The target is Tubulin-specific chaperone A.

Target sequence: MPPPTPLKIKTSSVARLIKDELTYHKEIVAQKAVVERMEAENAEFYELKAQKKVLADTEQMIPELHLRLEQAVEALEMELEVIDEDSEEKQAAITAVEEAKKVYEGKATSVGNSLFTDVS

Starting minibinder sequence: NNGLTPEERRRRERRLIIAFLREARRGLFRQRTKHAGSGELAAAYLAAMDRITELMERIRAME

Predicted starting complex, target first:
């Protein structure tokens, strides 16, 4: 197998960080369920506190992942600028950039849904 | 009821192992980021994270 190109390497790096972000979201959901079950079962105070810390630590990974994803996208965009040729690898890189930007930029839309509070 | 059933104790043990593995994977992620310029080191950290994720999935599948 020939070695992957720098473009392909950077595209894969972006794609992996997108997958990491999805994985951490799934783990946050799972850990919230653990905490909720423990609360319903009246779990021991220090054990519950420890699992709540696990949840908070997991939640803190999301902004860290977004920062790293943004940095990886910057590196990929720089690589794209030095490539003139159309190719499947170039199209895959463009798609990865677009998907990544939805991940770290698109989260703001859920915050803006209170448009009707003062209009009524 | 003063104590945990055997199944509740096993569930607690799995939560503790998962928490430990999650912390280790978080540390590996940060090392991967620090060494992003070294493809070999970054790939090694990524591979280690994948092994931890697989182990966590196996532990979660236990009853």
């Amino acid at each position: 197998m020939p070695p992957p190109t720098p473009l392909k390497i950077k595209t894969s790096s972006v794609a992996r960080l997108i997958k990491d972000e999805l994985t951490y979201h799934k783990e946050i959901v799972a850990q919230k369920a653990v905490v909720e079950r423990m609360e319903a079962e009246n779990a021991e105070f220090y054990e519950l506190k420890a699992q709540k810390k696990v949840l908070a630590d997991t939640e803190q990974m999301i902004p860290e992942l977004h920062l790293r994803l943004e940095q990886a996208v910057e590196a990929l965009e720089m690589e794209l600028e030095v490539i003139d040729e159309d190719s499947e690898e170039k199209q895959a890189a463009i798609t990865a950039v677009e998907e990544a930007k939805k991940v770290y930029e698109g989260k703001a839309t859920s915050v803006g849904n209170s448009l009707f509070t003062d209009v009524s | 009821n003063n104590g945990l059933t055997p199944e509740e104790r096993r569930r607690r043990e799995r939560r503790l192992i998962i928490a430990f593995l999650r912390e280790a994977r978080r540390g590996l992620f940060r090392q991967r980021t620090k060494h992003a310029g070294s493809g070999e080191l970054a790939a090694a950290y990524l591979a280690a994270m994948d092994r931890i994720t697989e182990l966590m999935e196996r532990i979660r599948a236990m009853e």

All structures and binding effects described here are computed rather than measured, and may be mistaken.

## Mutant 1: T33→N/D50→S

The pair T33→N/D50→S counts as a large loss in predicted binding relative to the starting design. Originally, binder T33 in helix 1 rests against target R68, and binder D50 in helix 2 forms a salt bridge with target R16. The mutant cannot be placed reliably on the target. Losing the charge at position 50 is a plausible cause, but the two substitutions cannot be judged separately.

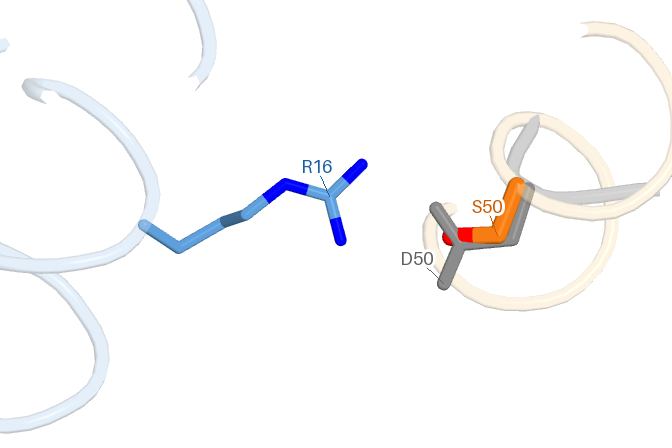
D50→S beside target R16, with the mutant laid onto the earlier pose, the old side chain in gray, the new one in orange and the target residue in blue. Each close-up shows one of several predicted models, with close polar atoms joined by dashes; the description keeps to bonds found in a majority of the models.

## Mutant 2: R26→I

It would seem that R26→I leaves predicted affinity far higher than that of the starting design. Binder R26, in helix 1, touches target M61 and pairs with target D57, but lies near the similarly charged target K53. Isoleucine gives up the salt bridge while fitting against target Y24, D57 and M61, and binder E23 gains a salt bridge to target K53. Better nonpolar packing and less repulsion probably both contribute. The substitution is carried forward.

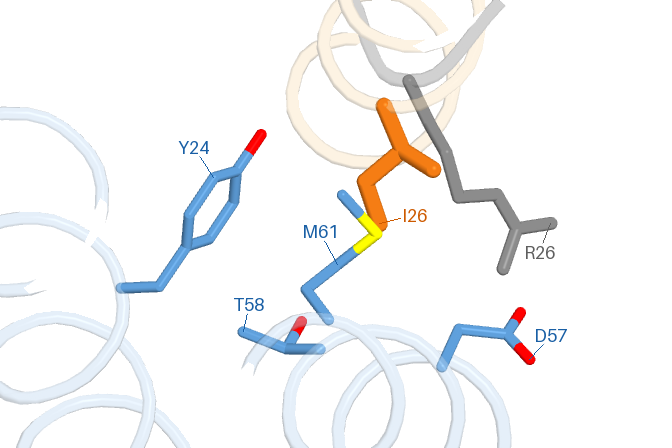
R26→I with target Y24, D57, T58 and M61.

## Mutant 3: R15→Y

With R15→Y, the binder is predicted to bind more strongly than the best design so far. At this helix 1 position, tyrosine keeps the contact with target M38 and the backbone hydrogen bond to target Q51, and adds target V34. Its ring may cover this nonpolar patch better than arginine does. Nearby, binder R12 gains contact with target M38 and a salt bridge to target E41. The best design so far now carries R15→Y/R26→I.

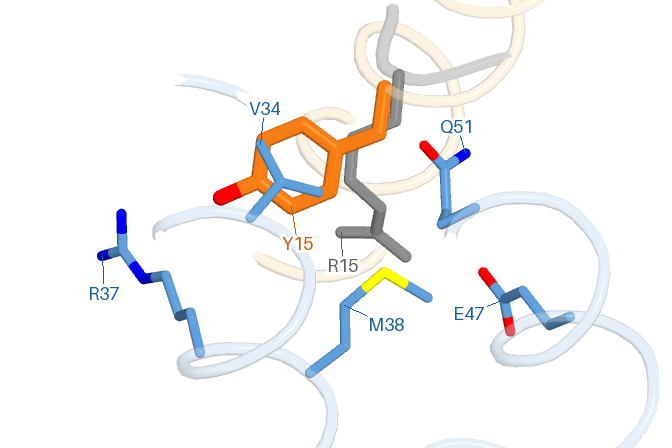
R15→Y with target V34, R37, M38, E47 and Q51.

## Mutant 4: R22→H

For R22→H, the computed effect on binding is unfavorable. Binder R22, in helix 1, forms a salt bridge with target E27 and a hydrogen bond with target Q31. Histidine still touches target E27 and V54, but trades both polar interactions for a hydrogen bond to target T58. Binder A19 and E23 also lose contact with target V54. With no other change, the new bond apparently does not repay these losses.

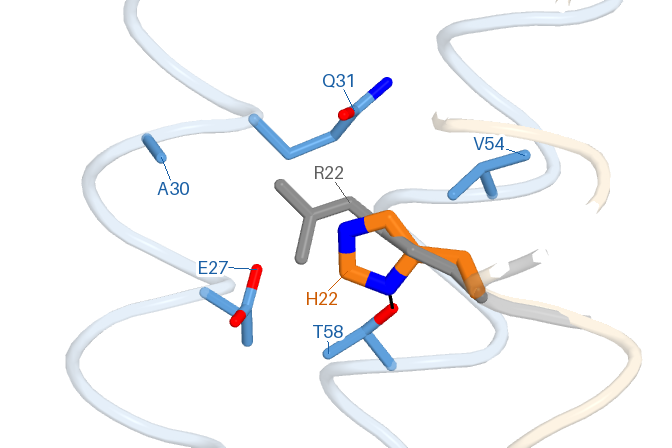
R22→H with target E27, A30, Q31, V54 and T58.

## Mutant 5: I26→W

I26→W amounts to a large setback for predicted binding. Binder I26 sits against target Y24, D57 and M61, whereas the tryptophan mutant yields no dependable bound arrangement. Both residues are hydrophobic, so the likely difficulty is size: the double ring may not fit the available space.

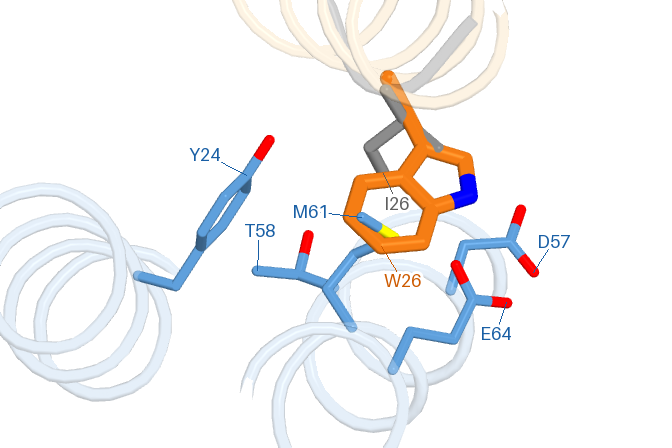
I26→W laid onto the earlier pose, with target Y24, D57, T58, M61 and E64.

## Mutant 6: K34→E

K34→E appears to leave modelled affinity about where it was. Neither lysine nor glutamate makes a lasting contact with the target from this helix 1 position, which probably explains why even a charge reversal is tolerated. The binder keeps K34.

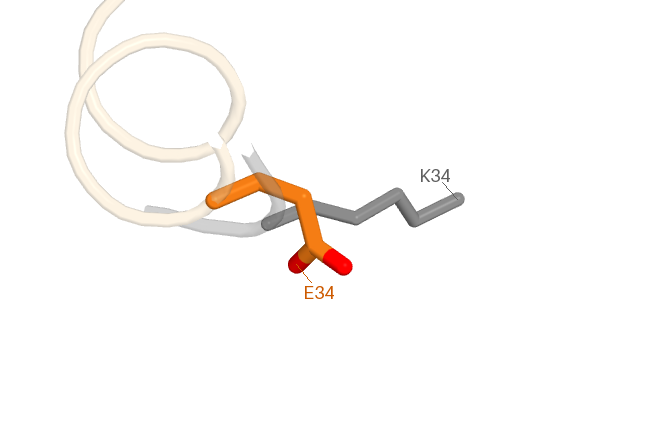
K34→E, with no target residue near enough to be drawn.

## Mutant 7: R30→G

The R30→G mutant is expected to bind more weakly than the best design so far. Binder R30, in helix 1, lies against target E64 and forms a salt bridge with it. Glycine has no side chain to replace this interaction, and may also loosen the helix. Farther away, binder R12 loses contact with target A43, and binder A19 with target V54.

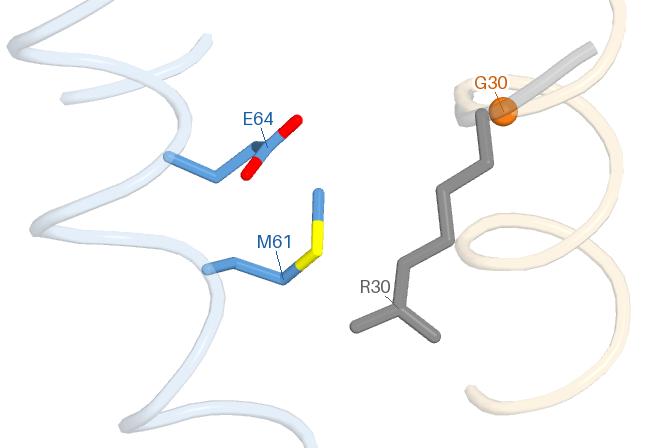
R30→G with target M61 and E64.

## Mutant 8: R22→K

The predicted effect of R22→K on binding is neutral. Lysine reproduces the arginine's interactions, touching target E27 and V54, forming the salt bridge to the former and hydrogen bonding to target Q31. One long, positive side chain seems able to stand in for another here. Binder R60 also gains a salt bridge to target E27, while binder A19 loses target V54. The substitution is not retained.

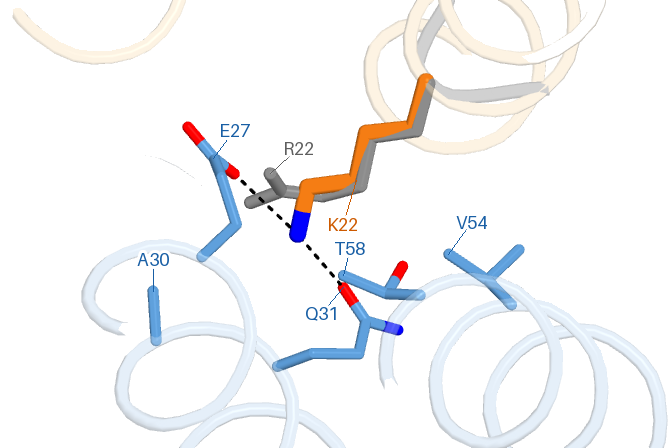
R22→K with target E27, A30, Q31, V54 and T58.

## Mutant 9: A19→M

A19→M counts as a loss for predicted binding. Binder A19, in helix 1, touches target V54, and methionine extends that contact to target A50 and Q51. The contacts alone do not explain the decline. The longer side chain may crowd a place where the helices approach closely, a reminder that more contact need not mean a better fit.

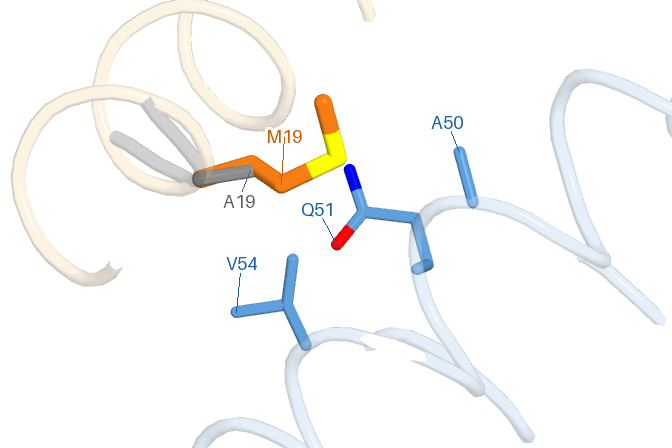
A19→M with target A50, Q51 and V54.

## Mutant 10: D50→L

It would seem that D50→L leaves computed affinity far lower. The salt bridge from binder D50 to target R16 disappears, and the binder adopts a different pose in which leucine meets target K53. This suggests that the charge pair helps position helix 2, consistent with mutant 1, which also lacks the aspartate.

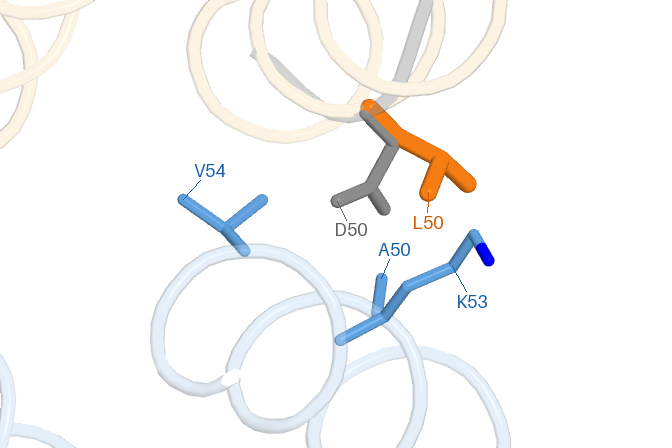
D50→L with the old binder laid onto the new pose, beside target A50, K53 and V54.

## Mutant 11: F29→L

With F29→L, predicted binding is far weaker than for the best design so far. Binder F29, in helix 1, nestles against the nonpolar target residues L17, M61 and L65. The leucine mutant has no reliable placement. Hydrophobicity alone thus appears insufficient, and the patch may need the reach and broad face of the aromatic ring.

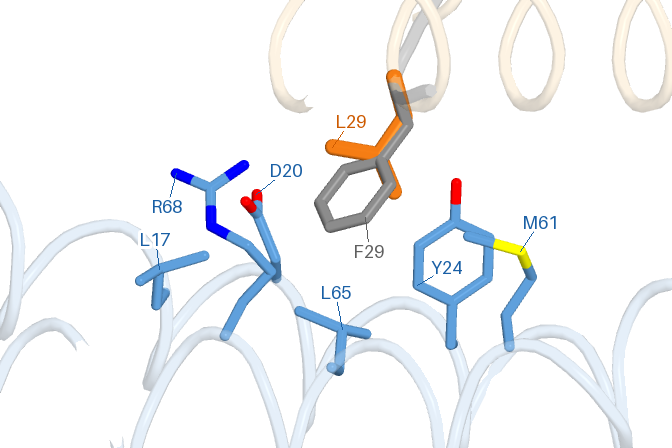
F29→L laid onto the earlier pose, with target L17, D20, Y24, M61, L65 and R68.

## Mutant 12: R60→E

For R60→E, the verdict on predicted binding is neutral. Binder R60, in helix 2, has no persistent target partner in the best design so far, and glutamate finds none. Elsewhere, binder R32 loses both its salt bridge to target D20 and its proximity to the positive target R16, changes that may offset each other. The binder keeps R60.

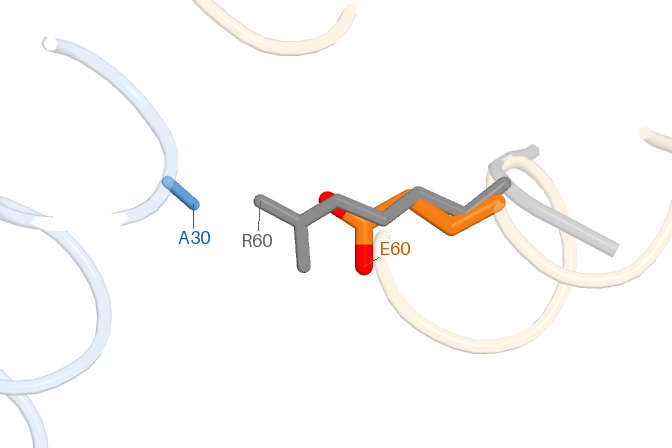
R60→E with target A30.

## Mutant 13: R22→K/I26→V

The pair R22→K/I26→V is a setback for modelled binding. Valine keeps contact with target M61 but loses target Y24 and D57. Lysine now merely touches target E27, without the salt bridge or the hydrogen bond to target Q31, and binder Y15 and E23 also lose interactions. Since R22→K alone is neutral, the shorter valine is the likely cause, by itself or in combination with lysine.

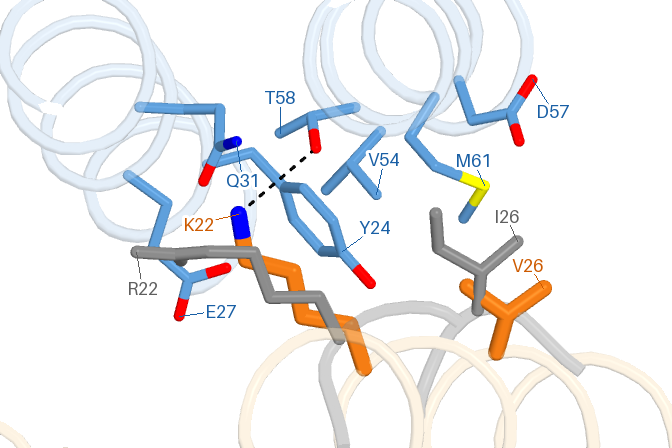
R22→K/I26→V with target Y24, E27, Q31, V54, D57, T58 and M61.

## Mutant 14: R22→Y/D50→P

R22→Y/D50→P appears to leave predicted affinity far lower. Tyrosine lies against target Q31, Q51 and V54 but cannot form the salt bridge to target E27, while proline loses the one to target R16 and may distort helix 2. The binder shifts on the target. Either substitution could be responsible, although the result agrees with the other replacements of binder D50.

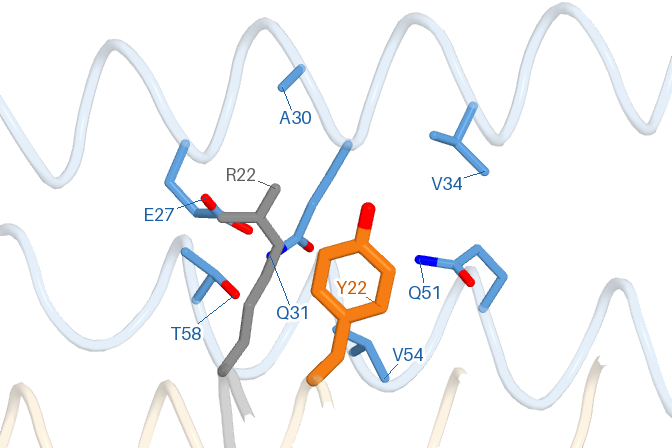
R22→Y with target E27, A30, Q31, V34, Q51, V54 and T58.

## Mutant 15: E23→A

The E23→A mutant is predicted to bind more weakly than the best design so far. Binder E23, in helix 1, forms a salt bridge with target K53 and touches target V54 and D57. Alanine maintains none of these contacts. It does remove a negative charge near target D57, but that relief is apparently worth less than the interactions lost.

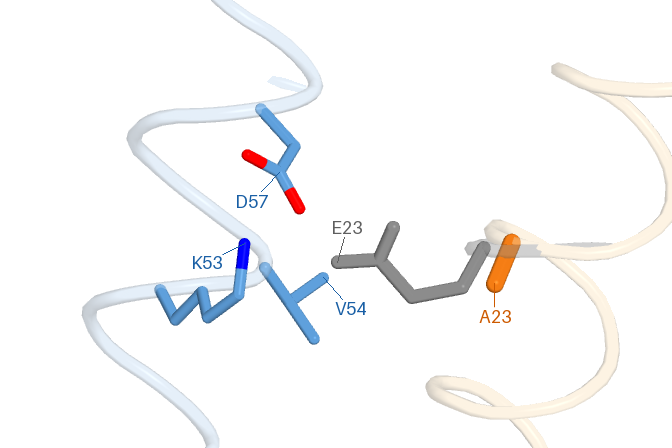
E23→A with target K53, V54 and D57.

## Mutant 16: E23→H

The computed effect of E23→H on binding is strongly unfavorable. Histidine preserves contact with target V54 and D57 and adds a hydrogen bond to the latter, but loses the salt bridge to target K53. Both replacements of binder E23 therefore suggest a preference for the acidic side chain. The contacts do not show why histidine fares worse than alanine.

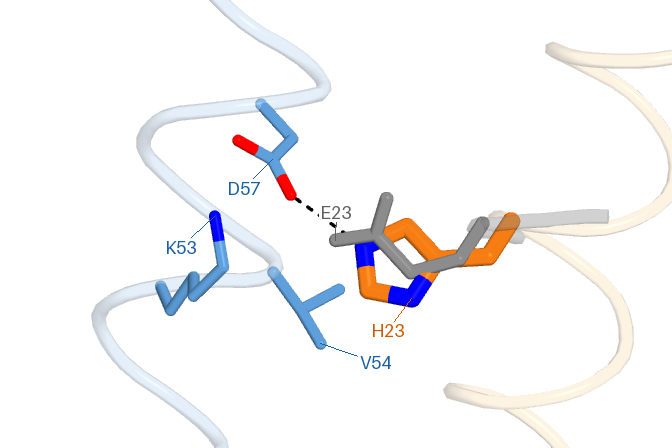
E23→H with target K53, V54 and D57.

## Mutant 17: R22→H/M49→E

The pair R22→H/M49→E counts as a gain in predicted binding. Histidine lies against target Y24 and E27 and hydrogen bonds to target T58, while binder R60 takes over the salt bridge to target E27. In helix 2, binder M49 has no lasting target contact, and its replacement brings a negative charge near target D20.

Because R22→H alone is unfavorable, M49→E appears to help when histidine is present. Its own contact does not explain why, and its effect without histidine is unknown. Both substitutions are carried forward.

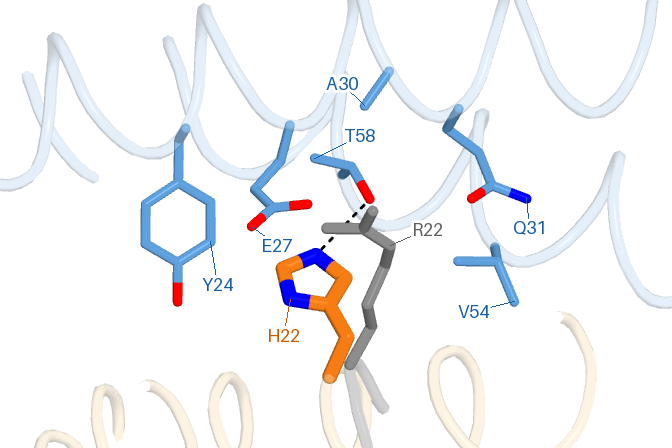
R22→H with target Y24, E27, A30, Q31, V54 and T58.

## Mutant 18: F29→K

It would seem that F29→K leaves predicted affinity far below that of the best design so far. Lysine keeps contact with target M61 but abandons target L17 and L65, instead forming a salt bridge with target E27 and a backbone hydrogen bond to target Y24 as the binder shifts. These polar interactions apparently cannot replace the ring's coverage of the nonpolar patch, and binder F29 stays.

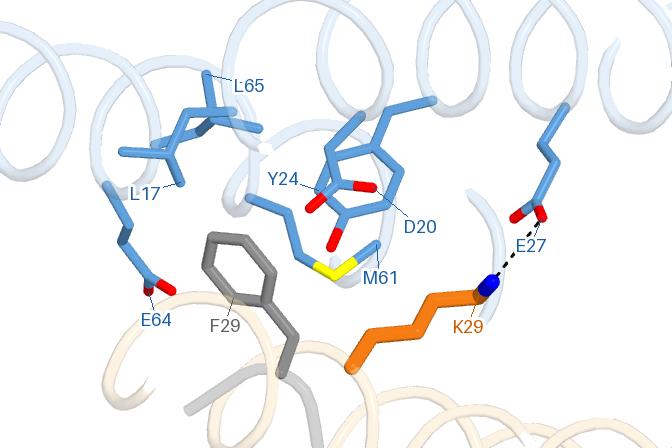
F29→K with target L17, D20, Y24, E27, M61, E64 and L65.

## What the target wants from a binder

The best design overall carries R15→Y/R22→H/R26→I/M49→E. It has a confidently modelled interface and is predicted to bind far better than the starting design.

Final sequence: NNGLTPEERRRRERYLIIAFLHEARIGLFRQRTKHAGSGELAAAYLAAEDRITELMERIRAME

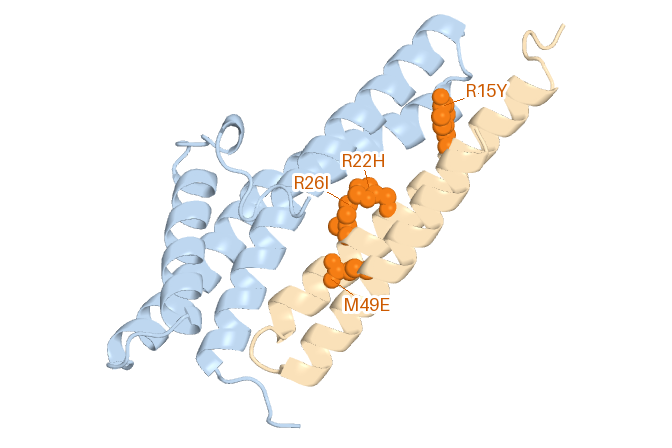
The whole final complex, with the target in pale blue, the binder in pale orange and the side chains that differ from the start as orange spheres.

The predictions favor an interface carried mainly by binder helix 1, with well-sized side chains on the target's nonpolar patches. Binder F29 covers target L17, M61 and L65, binder I26 fits against target Y24 and M61, and binder Y15 meets target V34 and M38. Binder position 19 does better with a small alanine than with methionine.

Around these contacts, the predictions favor complementary charges: binder D50 opposite target R16, and binder R30 opposite target E64. Glutamate is also preferred at binder position 23, although its salt bridge to target K53 is absent from the final model. Binder position 22 depends on context. Arginine and lysine serve about equally, whereas histidine comes out ahead only together with binder E49.

The changes to avoid, on these predictions, are leucine or lysine at binder position 29, arginine, tryptophan and probably valine at 26, and loss of the charged residues at 23, 30 and 50. Binder positions 34 and 60 tolerate charge reversal when they have no target partner, but R60 pairs with target E27 in the final design, so its tolerance may not carry over.